# A nanobody interface with a MoaF-like protein

The target is a MoaF-like domain-containing protein from Burkholderiales.

Target sequence: MRADQSISNATQYPIGLAFDVTFKEFSVRLTVLASDRLRFDIAEGPFAKTEEVIVAVSLIRPGVFLVSWVEHSGATVVHVEDFSKGTLYSHATLPGGTFLRMEGAINLVN

Starting nanobody, numbered sequentially like the target: DVQLQASGGGSVQAGGSLRLSCVASQNIFRNGFNGWYRQVPGSQRERVALIVGDHAYYAGSVEGRFTISRDNAKNSIYLQMNNLKPEDSAVYYCRASLNDDYWGQGTQVTVSS

Modelled complex:
């Protein structure tokens, strides 16, 4: 599969990119607004909301980014966003201590 | 190995109430997507209610009538079902979703008009 070759080898977090992640329990749209800023949009389900967050981003290797943030609720989120495999790993700790470990498929938005 | 035991089903007249319980053999409900699903023969199992952390979410057909809750000290989740309708008749299954899915054995709810 060659559809995502440029993002699959990216060395900088790609500003302007929008992508969907399908987890087992819900889906989210992520939009890269700046090198340190994301918007996430969850249309339905227990976490339905839109929020802009300040992120820390590290390059793990070309096409693979470690991205983390704290939400207004106090929830903390760590992503490994593997555009080379099309897989996103999300670990989130909610207020109150609930710890979620999720894996989802990445789908680029046209 | 994690086991889920569902109970509280039964027969009730329309407008009545039932409370379903699901007890896990381990403390599994704290960190997962947990919920109640129902199935009518010949149909796919449908999600009725979901609880994760302090967040609850309901199917539109039951919103306002059903309430999901979790008691981590008792390793349990519950479904309070009020104003029951014949359309609510189904086998109800509890679920805990972590790395894997864990399902209860089901409990029958039958609502007569």

Every structure and outcome here reflects a prediction model's reading of the interface, and none is a laboratory measurement.

## The CDR loops and the target surface

The first candidate is Val52Leu+Asp101Tyr. The binder's Val52, in CDR2, rests against target Pro46, Phe47 and Leu100, while Asp101, in CDR3, forms a salt bridge with target Lys24. The pair is predicted to be severely damaging. No reliable pose emerges, so crowding by leucine and loss of the charge are both possible causes.

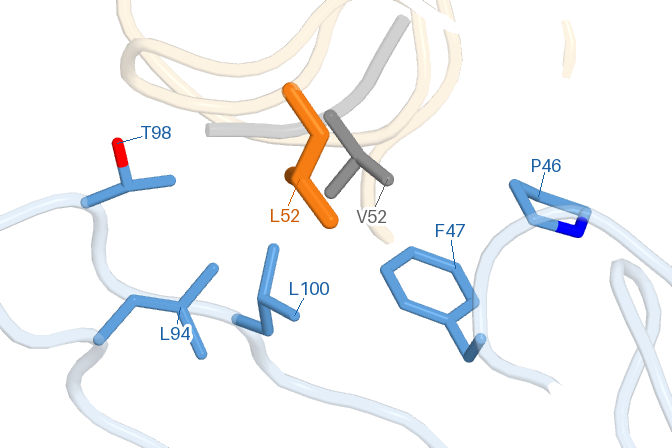
Val52Leu near target Pro46, Phe47 and Leu100, with the old side chain gray, the new one orange and target residues blue. These views use one predicted model apiece and draw its polar contacts as dashes; only those that persist from model to model count as bonds in the text.

Asn31Ile+Phe33Thr alters CDR1. Asn31 touches target Phe99 and hydrogen-bonds to its backbone, and Phe33 lies against target Glu25, Phe26, Phe47, Leu100 and Met102. This candidate scores far below the start. Its placement is uncertain, but isoleucine lacks the hydrogen-bonding amide and threonine is much smaller than the ring, so either could be responsible.

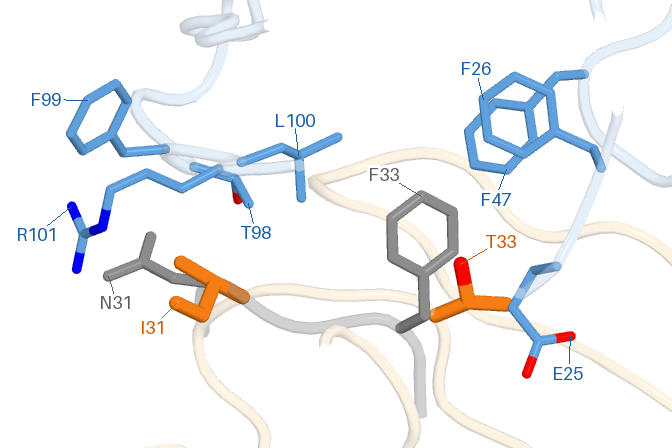
Asn31Ile+Phe33Thr beside target Phe26, Phe47, Phe99 and Leu100.

Phe33His+His55Leu replaces the same ring together with CDR2's His55, which contacts target Pro46 and Phe47 and hydrogen-bonds to the Pro46 backbone. By the model, it is much less likely to bind than the start. Again there is no dependable pose. A polar imidazole may suit the largely nonpolar surroundings of position 33 poorly, though the swaps cannot be separated.

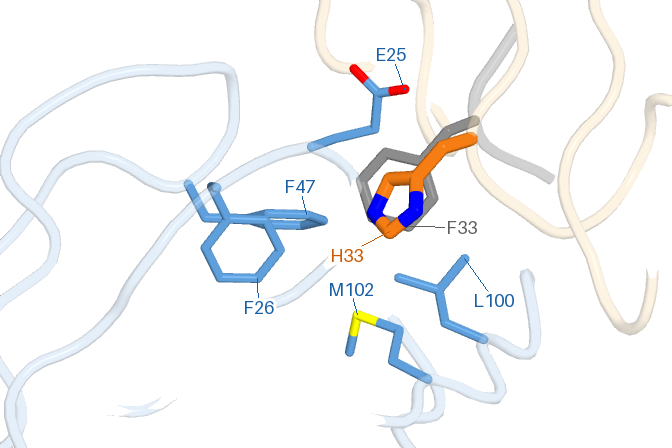
Phe33His among target Glu25, Phe26, Phe47, Leu100 and Met102.

Gly32Met adds a side chain at a CDR1 position that only grazes target Leu100. The swap is predicted to be highly advantageous, and it becomes the running best. Methionine itself still makes only marginal contact. Instead, binder Leu98 gains target Met102, which Phe33 releases, and binder Asn99 hydrogen-bonds to the backbone of target Arg101 and Glu103. The benefit seems indirect, perhaps because replacing a flexible glycine changes how the loops settle.

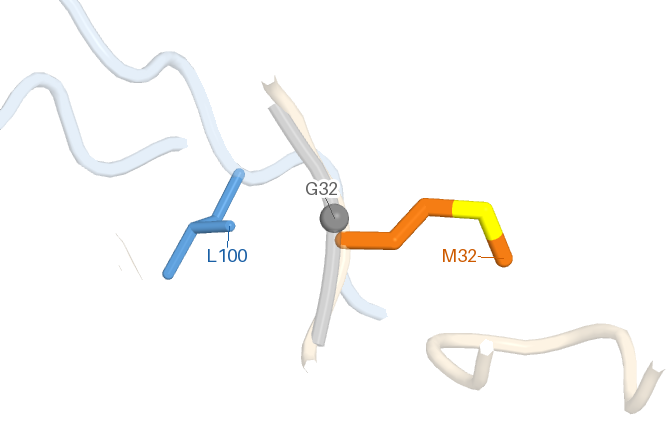
Gly32Met next to target Leu100.

## The target's Phe26, Phe47 and neighboring strand

Phe33Ser removes the ring that now touches target Glu25, Phe26, Phe47 and Leu100. It is far inferior to the running best by the score. Serine retains only Glu25. Because this swap stands alone, it implicates position 33 directly, probably through the loss of hydrophobic packing.

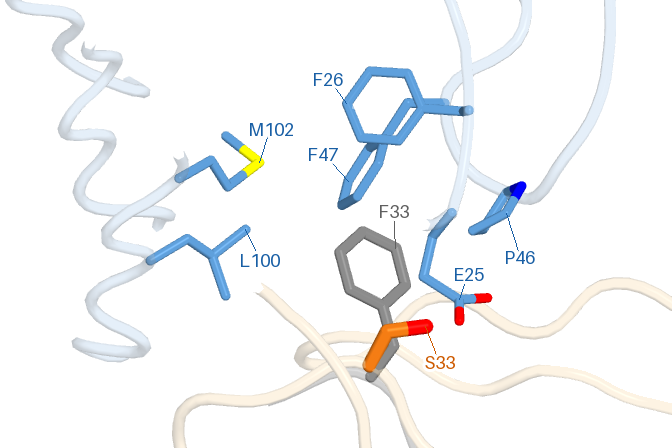
Phe33Ser facing target Glu25, Phe26, Phe47 and Leu100.

In Arg30Gln+Leu98Met, the outgoing CDR1 arginine hydrogen-bonds through its backbone to target Thr98, and the CDR3 leucine lies along target Leu100, Arg101 and Met102. The pair is predicted to be tolerated, without displacing the running best. Glutamine preserves the bond, which needs no particular side chain. Methionine keeps leucine's partners, and binder residues 98 and 99 gain backbone bonds to target Lys24, but Asn99 loses its bond to target Glu103. Gains and losses may cancel.

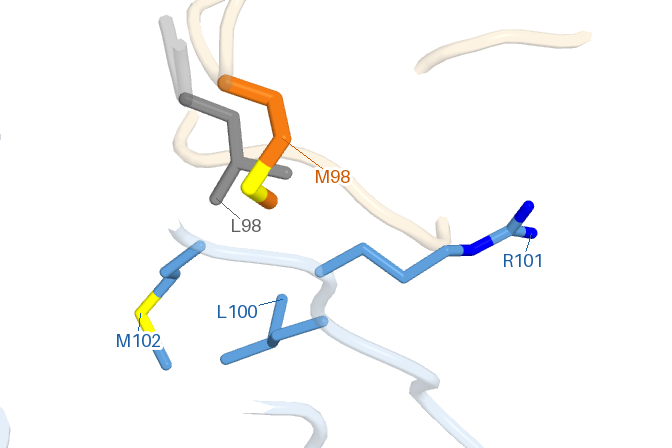
Leu98Met along target Leu100, Arg101 and Met102.

Tyr57Glu+Asp101Glu changes a CDR2 tyrosine that covers target Gly45 and Pro46, and the aspartate that now simply touches target Lys24. The candidate scores above the running best and replaces it. Glu57 touches only Gly45, binder His55 picks up Pro46, and Glu101 stays against Lys24. Meanwhile, the binder's framework Arg47 loses its salt bridge to target Glu25. These contacts do not explain the gain, and neither swap can be credited alone.

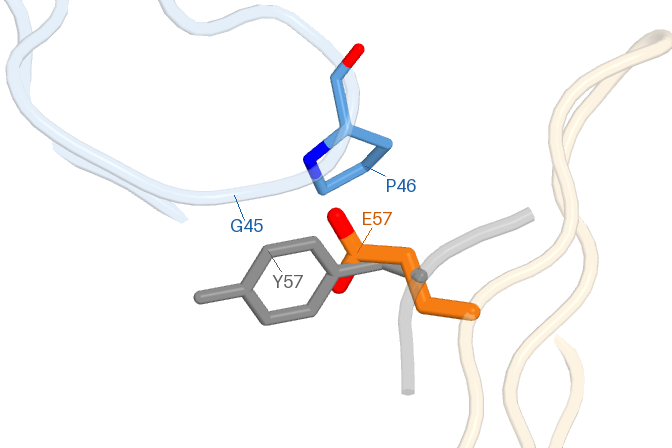
Tyr57Glu beside target Gly45 and Pro46.

Phe33Ala+Glu57Gln trims the ring from its cluster of target residues and neutralizes the glutamate next to target Gly45. The model finds it much less likely to bind. Gln57 keeps Gly45, but Ala33 reaches only Glu25, and binder His55 loses target Phe47. A new salt bridge from binder Glu101 to target Lys24 does not compensate. The resemblance to Phe33Ser suggests that the missing ring is the main cause.

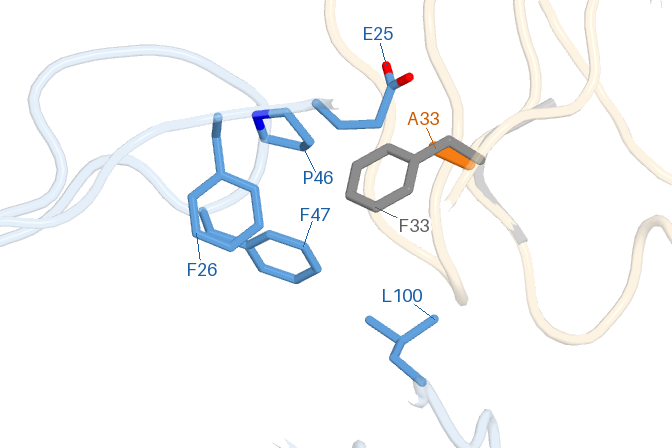
Phe33Ala opposite target Glu25, Phe26, Phe47 and Leu100.

Phe33Lys+Leu98Val puts a charge in the ring's place and shortens the leucine lying on target Leu100, Arg101 and Met102. The predicted damage is severe. The model cannot place this binder confidently. Although lysine might pair with target Glu25, burying its charge beside phenylalanines would plausibly be costly, and valine's share is unknown.

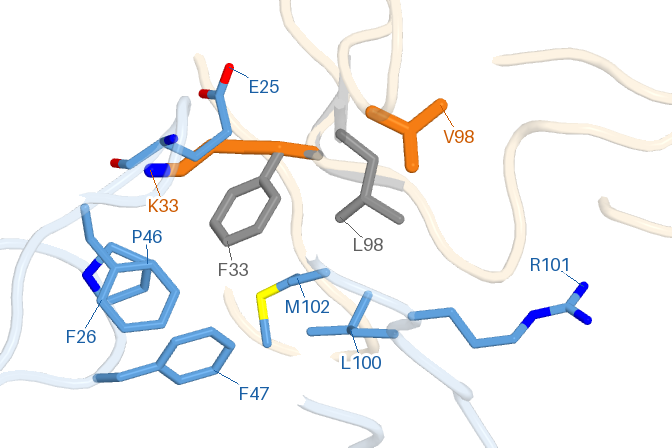
Phe33Lys+Leu98Val, overlaid on the earlier design's pose, near target Phe26, Phe47, Leu100 and Met102.

## CDR2 packing and the CDR3 contacts

Val52Ile enlarges the residue touching target Pro46, Phe47 and Leu100 by one carbon. It scores about level with the running best, which stays unchanged. Isoleucine keeps all three partners, and binder Glu101 forms a salt bridge with target Lys24, but binder His55 and Glu57 lose target Phe47 and Gly45, respectively. The site apparently accepts either beta-branched side chain.

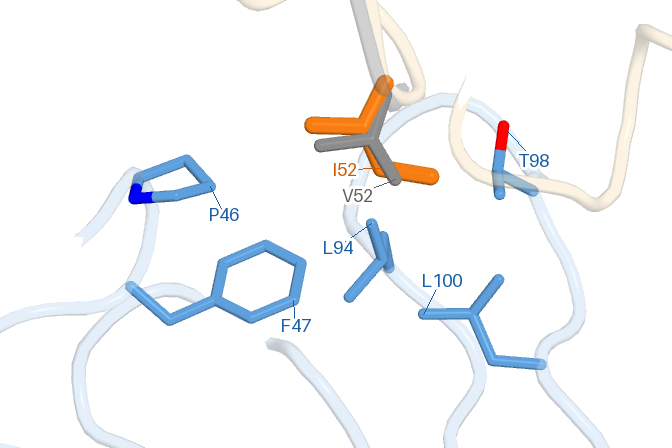
Val52Ile against target Pro46, Phe47 and Leu100.

Ser97Glu+Asn99Trp replaces two polar CDR3 residues. Ser97 hydrogen-bonds to target Glu25, and Asn99 to the backbone of target Arg101 and Glu103. The candidate falls far below the running best in score. With no trustworthy pose, the reasons are conjectural: glutamate could repel Glu25, and tryptophan cannot reproduce the amide's bonds.

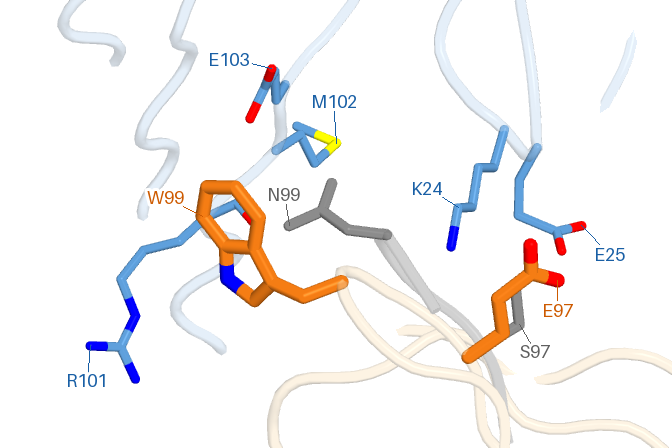
Ser97Glu+Asn99Trp near target Glu25, Arg101 and Glu103.

His55Ile+Leu98Ile changes the histidine on target Pro46 and Phe47 and the leucine on target Leu100, Arg101 and Met102. Superior by the score, it is carried forward as the running best. Ile55 keeps both partners, while Ile98 keeps Leu100 and Met102 but leaves Arg101. Compact hydrocarbon side chains may fit these nonpolar surfaces better, although their separate contributions are unresolved.

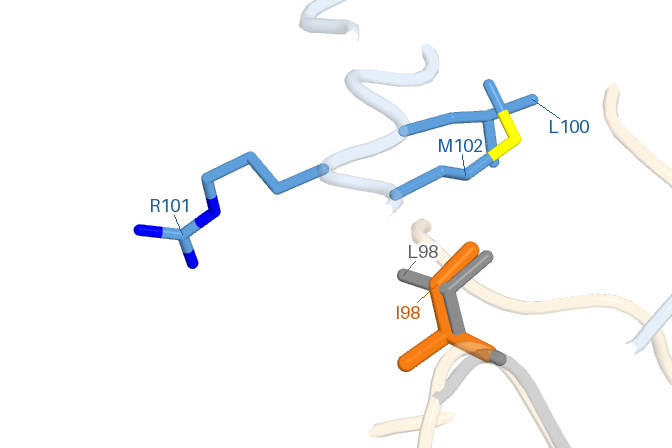
Leu98Ile beside target Leu100, Arg101 and Met102.

## The aromatic cluster and its borders

Phe33Leu+Ile55Leu places leucine at two positions that touch target Phe47. Phe33 also meets target Glu25, Phe26 and Leu100, and Ile55 meets Pro46. The result is predicted to be strongly damaging. Leu55 preserves its contacts, whereas Leu33 loses both phenylalanines. This suggests that hydrophobicity alone is insufficient at position 33, though Leu55 may contribute.

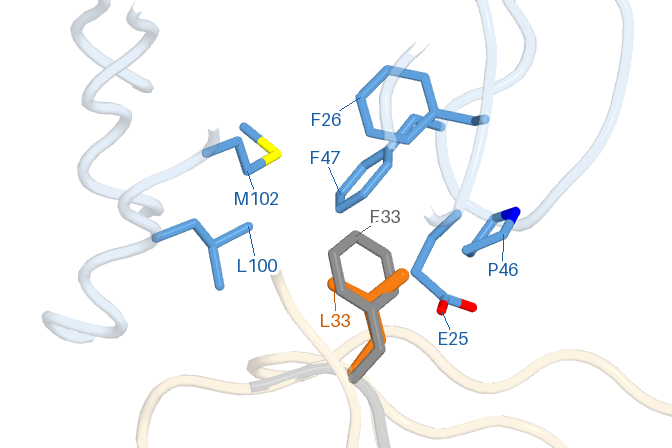
Phe33Leu facing target Glu25, Phe26, Phe47 and Leu100.

Phe33Met+Arg95Lys exchanges the ring along with a CDR3 arginine that forms a salt bridge with target Glu25 but sits near the like-charged target Lys24. By the model, this candidate is less likely to bind. Met33 reaches Glu25, Phe26, Pro46 and Phe47 but misses Leu100. Lys95 keeps the bridge and avoids Lys24, while binder Glu101 pairs with Lys24 but approaches the acidic Glu25. Methionine's reach may explain why the loss is milder than with other replacements of Phe33.

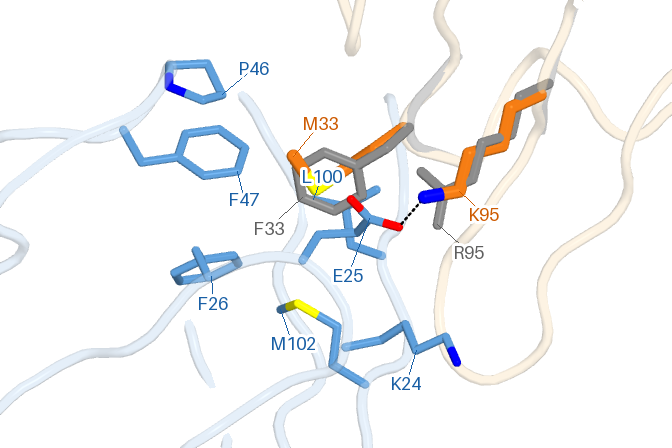
Phe33Met+Arg95Lys near target Lys24, Glu25, Phe26 and Phe47.

Asn99Trp, now alone, replaces the amide that bonds to the backbone of target Arg101 and Glu103 and touches Met102. It scores below the running best. Tryptophan lies against Met102 and Glu103 but makes neither hydrogen bond, and added packing apparently cannot replace them. The larger loss with Ser97Glu+Asn99Trp hints that Glu97 did further harm, although the parent designs differ.

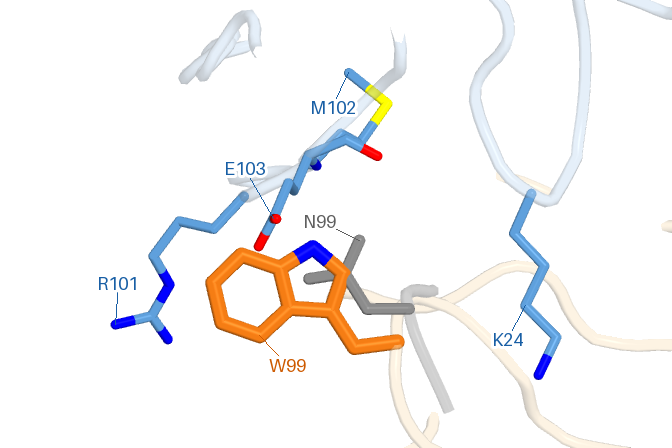
Asn99Trp beside target Arg101, Met102 and Glu103.

Gly53Leu+Arg95Lys combines a swap at a CDR2 glycine that brushes target Leu94 and Thr98 with replacement of the arginine paired to target Glu25. It proves far inferior by the score. Leu53 contacts Leu94 and Lys95 keeps the salt bridge, but binder Phe33 loses target Leu100 and binder Glu101 loses target Lys24. The added bulk may shift the binder, though Arg95Lys is never tested alone.

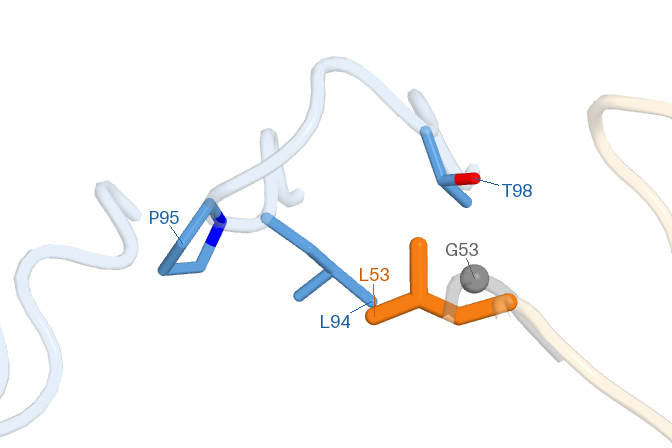
Gly53Leu near target Leu94, Pro95 and Thr98.

## What the target asks of a binder

The best design overall carries Gly32Met+His55Ile+Tyr57Glu+Leu98Ile+Asp101Glu. It scores far above the start, and its interface is modelled with confidence.

Final sequence: DVQLQASGGGSVQAGGSLRLSCVASQNIFRNMFNGWYRQVPGSQRERVALIVGDIAEYAGSVEGRFTISRDNAKNSIYLQMNNLKPEDSAVYYCRASINDEYWGQGTQVTVSS

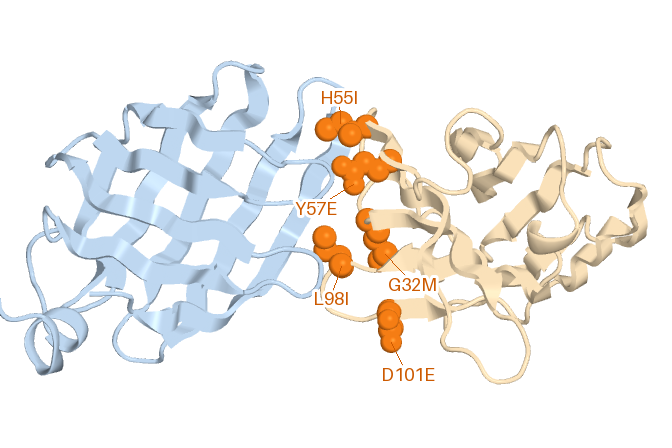
The whole final complex, with the target pale blue, the binder pale orange and side chains that differ from the start as orange spheres.

The predictions favor a hydrophobic center built on binder Phe33, whose ring spans target Phe26, Phe47 and Leu100. Around it, they favor valine or isoleucine at binder position 52, Ile55 against target Pro46 and Phe47, and Ile98 against target Leu100 and Met102. Methionine at binder position 32 gives the one large gain attributable to a single swap, despite little direct contact.

At the edges, the model favors binder Asn99 bonding to the target backbone. The best design also keeps binder Asn31 on the backbone of target Phe99, and binder Arg95 and Ser97 on target Glu25. Glutamates at binder positions 57 and 101 are supported only as a pair.

The predictions argue most clearly against replacing the binder's Phe33, especially with a small or polar residue, and against trading Asn99's hydrogen bonds for bulk. More tentatively, they disfavor an acid at binder position 97 and a large side chain at 53.